# Nanobody edits against an HTH cro/C1-type domain

The surface this nanobody covers is largely helical, with aromatic and aliphatic side chains set among lysines and glutamates and a short acidic loop alongside. It belongs to a bacterial HTH cro/C1-type domain-containing protein, and the sequence used may be just one domain of it.

Target: MENLKYNKIKVALAERDLSNKWLANKLGKTEMTVSRWVSNKCQPTIETLYKIAFVLEMEAKDLLSPIETLSNNKY

Starting nanobody: QVQLQQSGGGLVQAGGSLRLSCAASGRTDGILVMGWFRQAPGKEREFVGGILLMFDFTTYADSVRGRFTISRDDAKATVYLQMNSLKPEDTAVYYCATRDSRSISVSLSALTIWGQGTQVTVSS

Every structure and outcome here comes from computation, and none is an experimental measurement. Residues are numbered sequentially along each chain, without an antibody numbering scheme. All edits are in the binder, and each mutant is made from and compared with the working design, the best one up to that point.

## G30R

Binder G30, in CDR1, has no consistent contact with the target. The predicted effect of putting arginine there is roughly neutral, and the working design keeps glycine. R30 makes no steady contact either, so its added length and charge appear to find no partner.

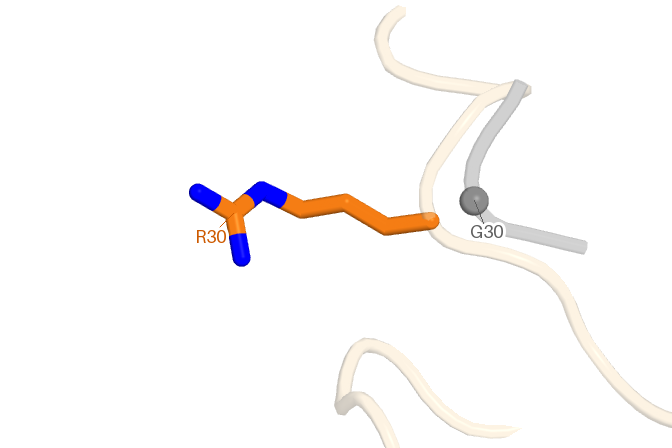
G30R, with no target residue near enough to draw; close-ups show old side chains in gray, new ones in orange and target residues in blue. Throughout, dashed lines are the polar contacts of just the one model drawn; the discussion ignores those that don't recur across predictions.

## S105N/L111M

Both edits are in CDR3, where S105 only grazes target E59 and L111 has no regular contact. The pair is favored by the calculation and enters the working design.

N105 rests against target E57 and hydrogen-bonds to its backbone, while M111 stays off the interface. Elsewhere, binder L52 gains contact with target Y50, and binder I104 with target A53. An amide reaching farther than serine's hydroxyl is a plausible explanation, but neither edit is tested alone.

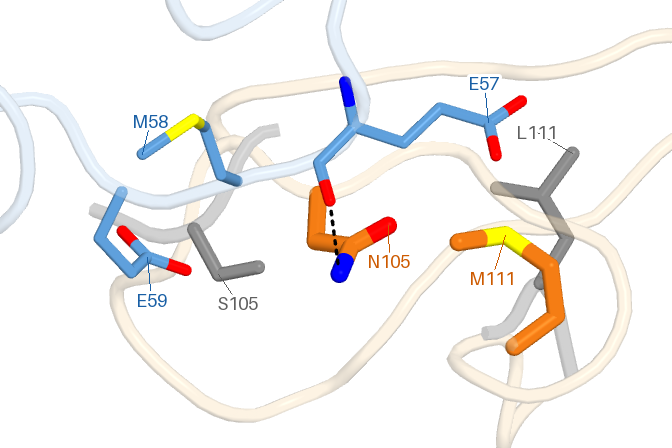
S105N/L111M, shown with target E57, M58 and E59.

## F57V

Binder F57, in CDR2, lies against target L27, K51, F54 and V55. With valine in its place, the mutant is far inferior by the score and is dropped. The model cannot place this binder with confidence, so no new contacts can be read. Valine is probably too short to span the nonpolar patch that the ring covers.

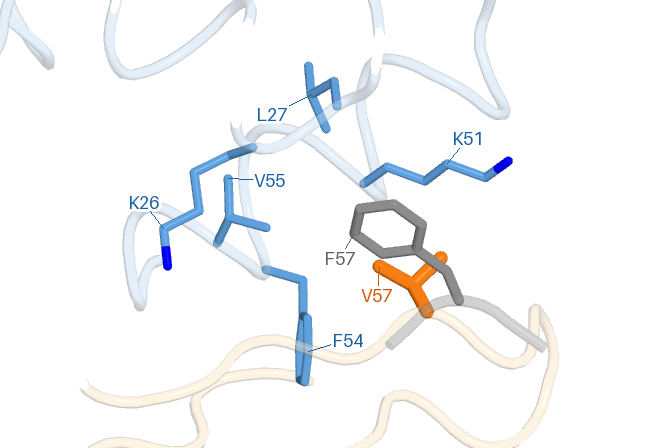
F57V, shown with target K26, L27, K51, F54 and V55.

## F57M

Methionine now replaces the same binder ring, which contacts target L27, K51, F54 and V55. The mutant ranks worse, though by less than the valine version, and F57 stays. Again there is no reliable model of the complex. Both results suggest that hydrophobicity alone is not enough: methionine offers more reach than valine, but neither has a broad, flat face.

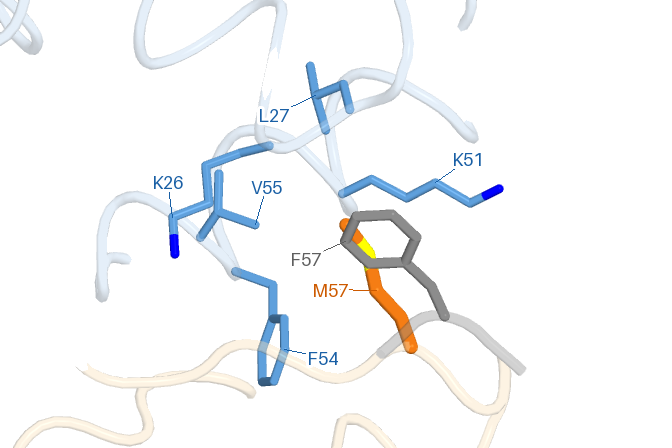
F57M, shown with target K26, L27, K51, F54 and V55.

## F55W/N105S/S107T

In CDR2, binder F55 contacts target E47, Y50 and K51. In CDR3, N105 and S107 both touch target E57, with N105 also bonding to its backbone. The predicted effect of the combined edits is negative, and none is kept.

The binder's placement becomes uncertain. Tryptophan may be too bulky, serine may miss the backbone bond, or threonine's extra methyl may crowd the loop; this mutant cannot separate those possibilities.

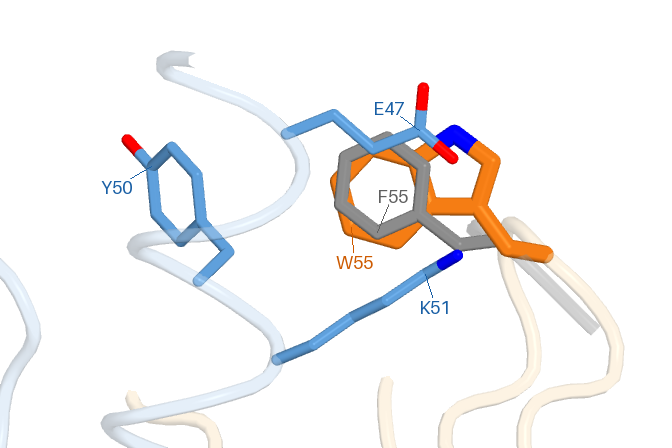
The F55W edit, shown with target E47, Y50 and K51.

## S107A

This edit removes the hydroxyl from binder S107, which sits against target E57. The calculation finds little difference, so serine remains in the working design. A107 still touches E57, although binder N105 loses its hydrogen bond to that residue's backbone. Neither the hydroxyl nor that bond seems essential.

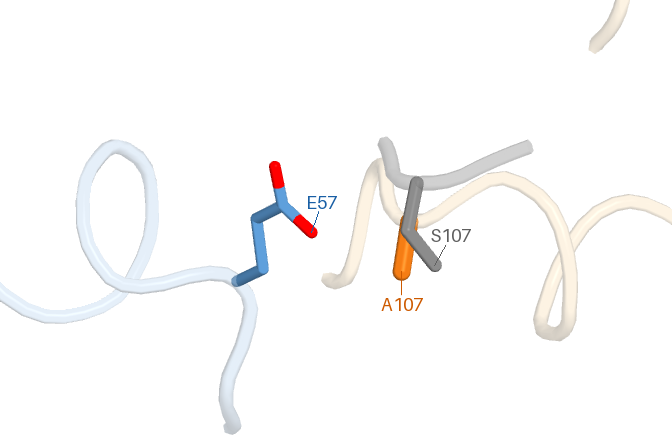
S107A, shown with target E57.

## L108Q

Binder L108, in CDR3, touches target F54 in the starting complex but has no steady contact in the working design. With glutamine here the mutant ranks about level, and the edit is not adopted. Q108 also stays clear of the target, which may be why a polar side chain serves as well as a nonpolar one.

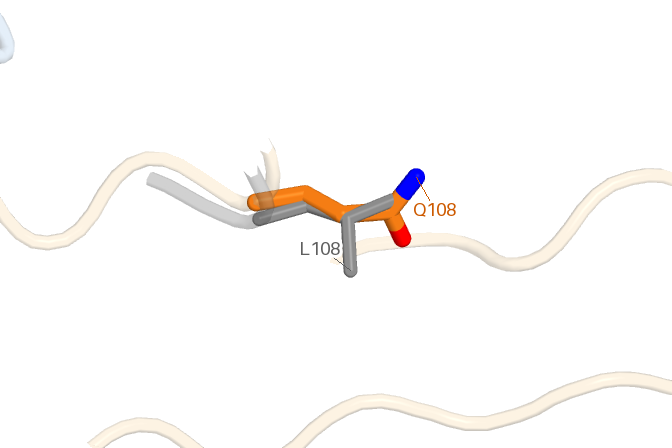
L108Q, with no target residue within drawing distance.

## V106I

Binder V106, in CDR3, leans on the ring of target F54. The isoleucine mutant is superior by the score and becomes the working design. I106 keeps the same partner. It preserves valine's branched shape and adds one carbon, which probably fills the space beside the ring more completely.

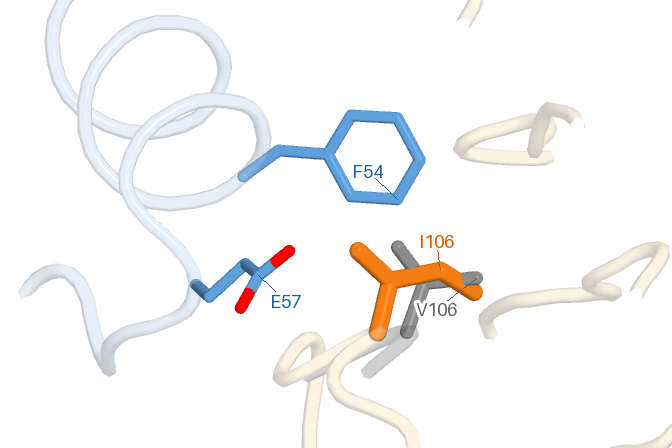
V106I, shown with target F54 and E57.

## F55H

Histidine replaces binder F55, whose ring meets target E47, Y50 and K51. The calculation disfavors the change, and phenylalanine is retained. H55 still reaches E47 and K51 but loses Y50. The smaller, more polar ring likely gives up useful aromatic packing against the tyrosine.

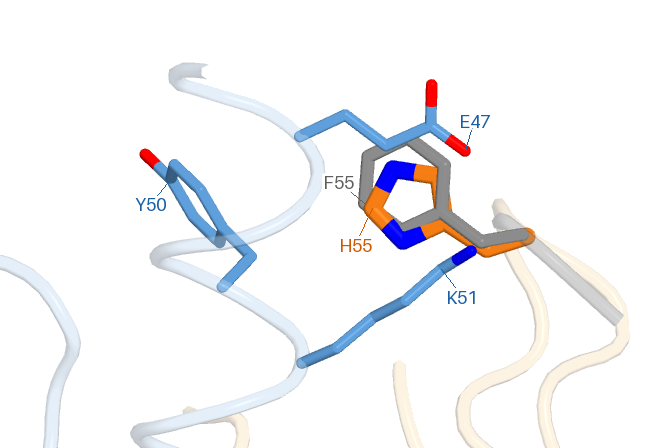
F55H, shown with target E47, Y50 and K51.

## I104L

Binder I104, in CDR3, contacts target Y50 and E59 and makes a backbone hydrogen bond to E59. Leucine has a strongly negative predicted effect and is discarded.

No dependable binding arrangement emerges. The two residues are isomers, so shape is the likely issue. Isoleucine branches next to the backbone, and moving that branch outward may spoil the fit or the loop conformation that supports the hydrogen bond.

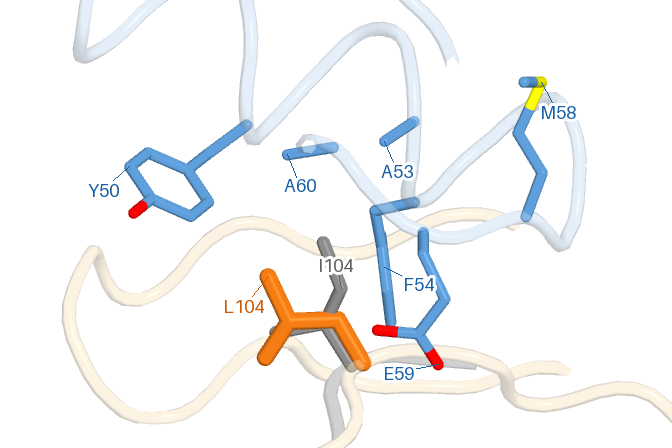
I104L, shown with target Y50, A53, F54, M58, E59 and A60.

## L52Y/N105K/S107N

Binder L52, in CDR2, touches target Y50 and F54. In CDR3, N105 hydrogen-bonds to the backbone of target E57, and S107 lies against the same residue. This mutant ranks much worse, leaving the working design as it is.

The model gives no trustworthy placement. All three edits enlarge interface side chains, so crowding is a reasonable guess, perhaps where tyrosine meets the two target rings. No single edit can be blamed.

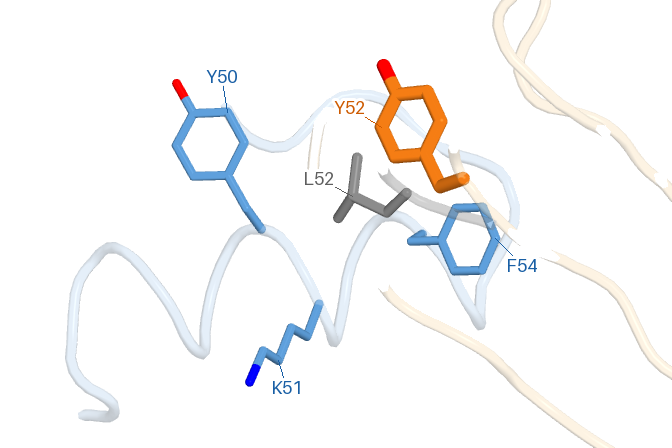
The L52Y edit, shown with target Y50, K51 and F54.

## I106N

Here an amide replaces the hydrocarbon of binder I106, which rests on target F54. The mutant is strongly disfavored by the calculation, and I106 stays.

N106 still touches F54, but binder I104 loses both its packing and its backbone hydrogen bond with target E59. Together with V106I, this suggests that the position needs nonpolar bulk, which may also steady the neighboring part of CDR3.

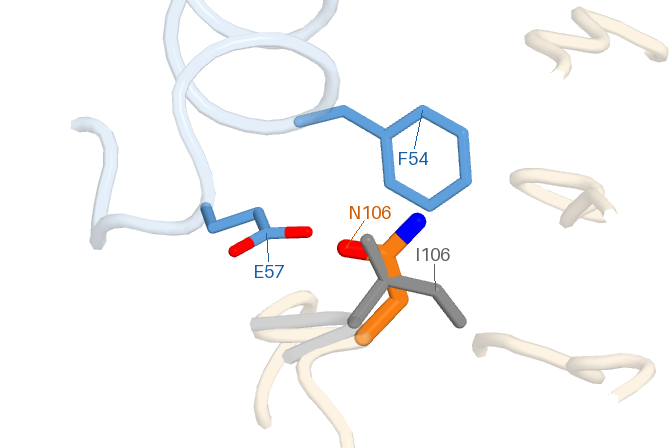
I106N, shown with target F54 and E57.

## V33I

Binder V33 contacts target F54 from CDR1. The predicted effect of isoleucine is positive, and the edit is carried forward. I33 has no new partner and still meets F54. As at binder position 106, one more carbon on a branched side chain probably makes a closer fit to the ring.

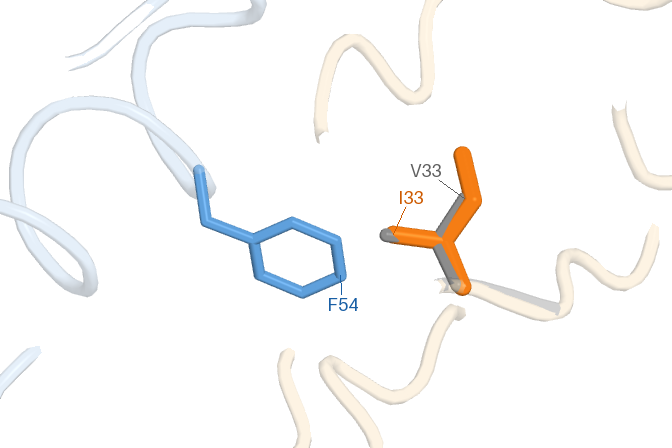
V33I, shown with target F54.

## N105R/S107P

In the current working design, binder N105 only brushes target E57, M58 and E59, while S107 contacts E57. By the score the double mutant is far inferior, and both edits are rejected.

R105 bonds to the backbone of target E57 and lies along E57 and M58, and P107 keeps the E57 contact. Binder I104 gains target F54 but loses its packing and backbone bond with target E59, the same loss seen with I106N. Proline's rigidity or arginine's bulk may shift the loop, at a cost that the new contacts do not repay.

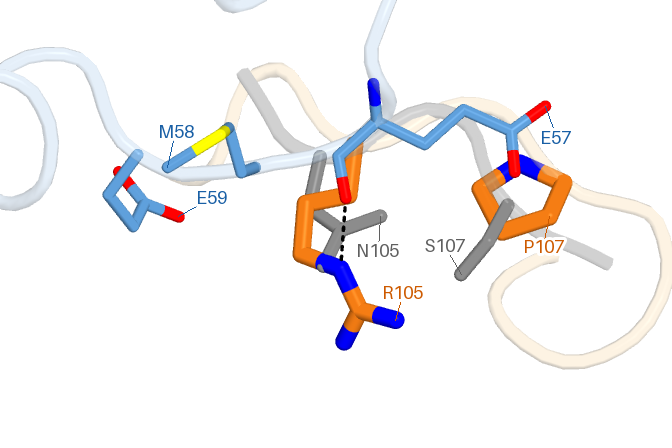
N105R/S107P, shown with target E57, M58 and E59.

## D29S

Binder D29, in CDR1, makes no lasting contact with the target. Serine leaves the ranking essentially unchanged and is not taken up. S29 has no steady partner either, so the charge at this position appears to matter little to predicted binding.

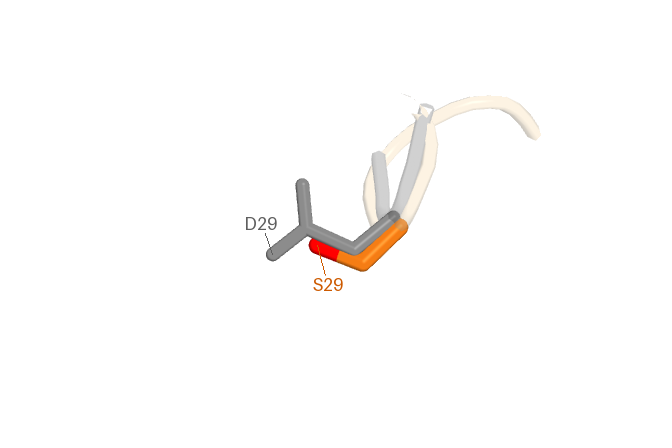
D29S, with no target residue close enough to show.

## I33F/S103Q

Binder I33 sits against target F54, and binder S103, in CDR3, hydrogen-bonds to target E59. The two edits together have a large negative predicted effect, so I33 and S103 remain.

The complex can no longer be modelled with confidence. Phenylalanine may overfill a space that suits isoleucine, or glutamine may be too long to reproduce serine's bond. Either or both could be responsible.

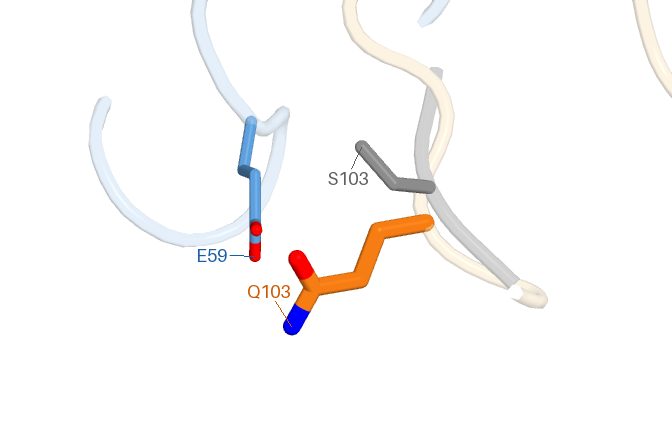
The S103Q edit, shown with target E59.

## R99V/S107A/L108Q

Of these CDR3 residues, only S107 has a consistent target contact, with E57. The triple mutant ranks better and becomes the working design.

A107 keeps the E57 contact, while V99 and Q108 have no steady partners, so the contacts do not explain the gain. S107A and L108Q are each about neutral alone in an earlier working design. That hints at R99V, perhaps acting through loop shape, but it is never tested alone and the combination may be what matters.

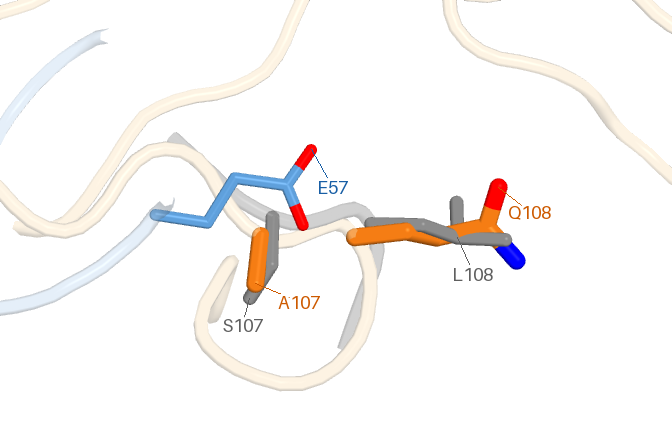
The S107A and L108Q edits, shown with target E57.

## The resulting design

The best design overall carries V33I/R99V/S105N/V106I/S107A/L108Q/L111M. It ranks far better than the starting nanobody, and its predicted interface is confident.

Final nanobody: QVQLQQSGGGLVQAGGSLRLSCAASGRTDGILIMGWFRQAPGKEREFVGGILLMFDFTTYADSVRGRFTISRDDAKATVYLQMNSLKPEDTAVYYCATVDSRSINIAQSAMTIWGQGTQVTVSS

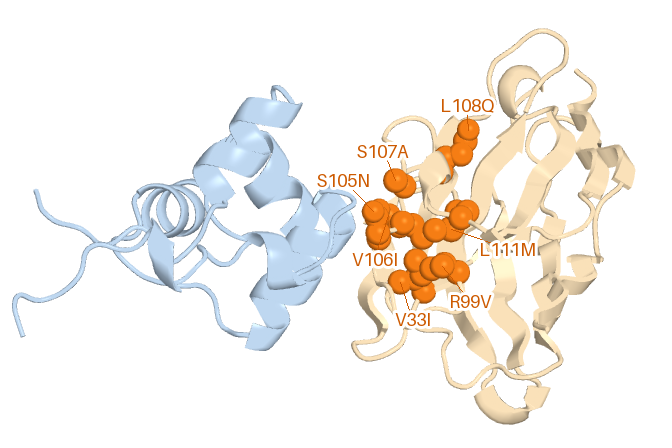
The whole final complex, with the target in pale blue, the binder in pale orange and side chains that differ from the start as orange spheres.

## What the target wants from a binder

The predictions favor a closely fitted nonpolar cluster around target F54, made by binder I33, L52, F57, T59 and I106. Isoleucine is preferred to valine at binder positions 33 and 106, and asparagine at 106 is strongly disfavored. Phenylalanine is the best residue tried at both CDR2 ring positions: binder F55 covers target E47, Y50 and K51, while binder F57 covers target K51, F54 and V55.

At the acidic loop, the calculation favors keeping binder I104, with its backbone bond to target E59 and its contact with target Y50. Binder S103 also bonds to target E59. Binder N105 ends up against target M58, and either serine or alanine at binder position 107 suits target E57.

The modelled framework adds a polar rim that no mutant tests. Binder Y60 makes a backbone hydrogen bond to target K26, binder D62 forms a salt bridge with that lysine, and binder R65 bonds to the backbone of target N25.

The edits tried at binder positions 29 and 30 make little predicted difference. Larger side chains at 33, 52, 55, 103, 105 and 107 call for caution, although the unfavorable evidence comes only from combined edits. The predictions argue most clearly against replacing the CDR2 phenylalanines with smaller residues, putting a polar side chain at binder position 106, or disturbing the fit of binder I104 against target E59.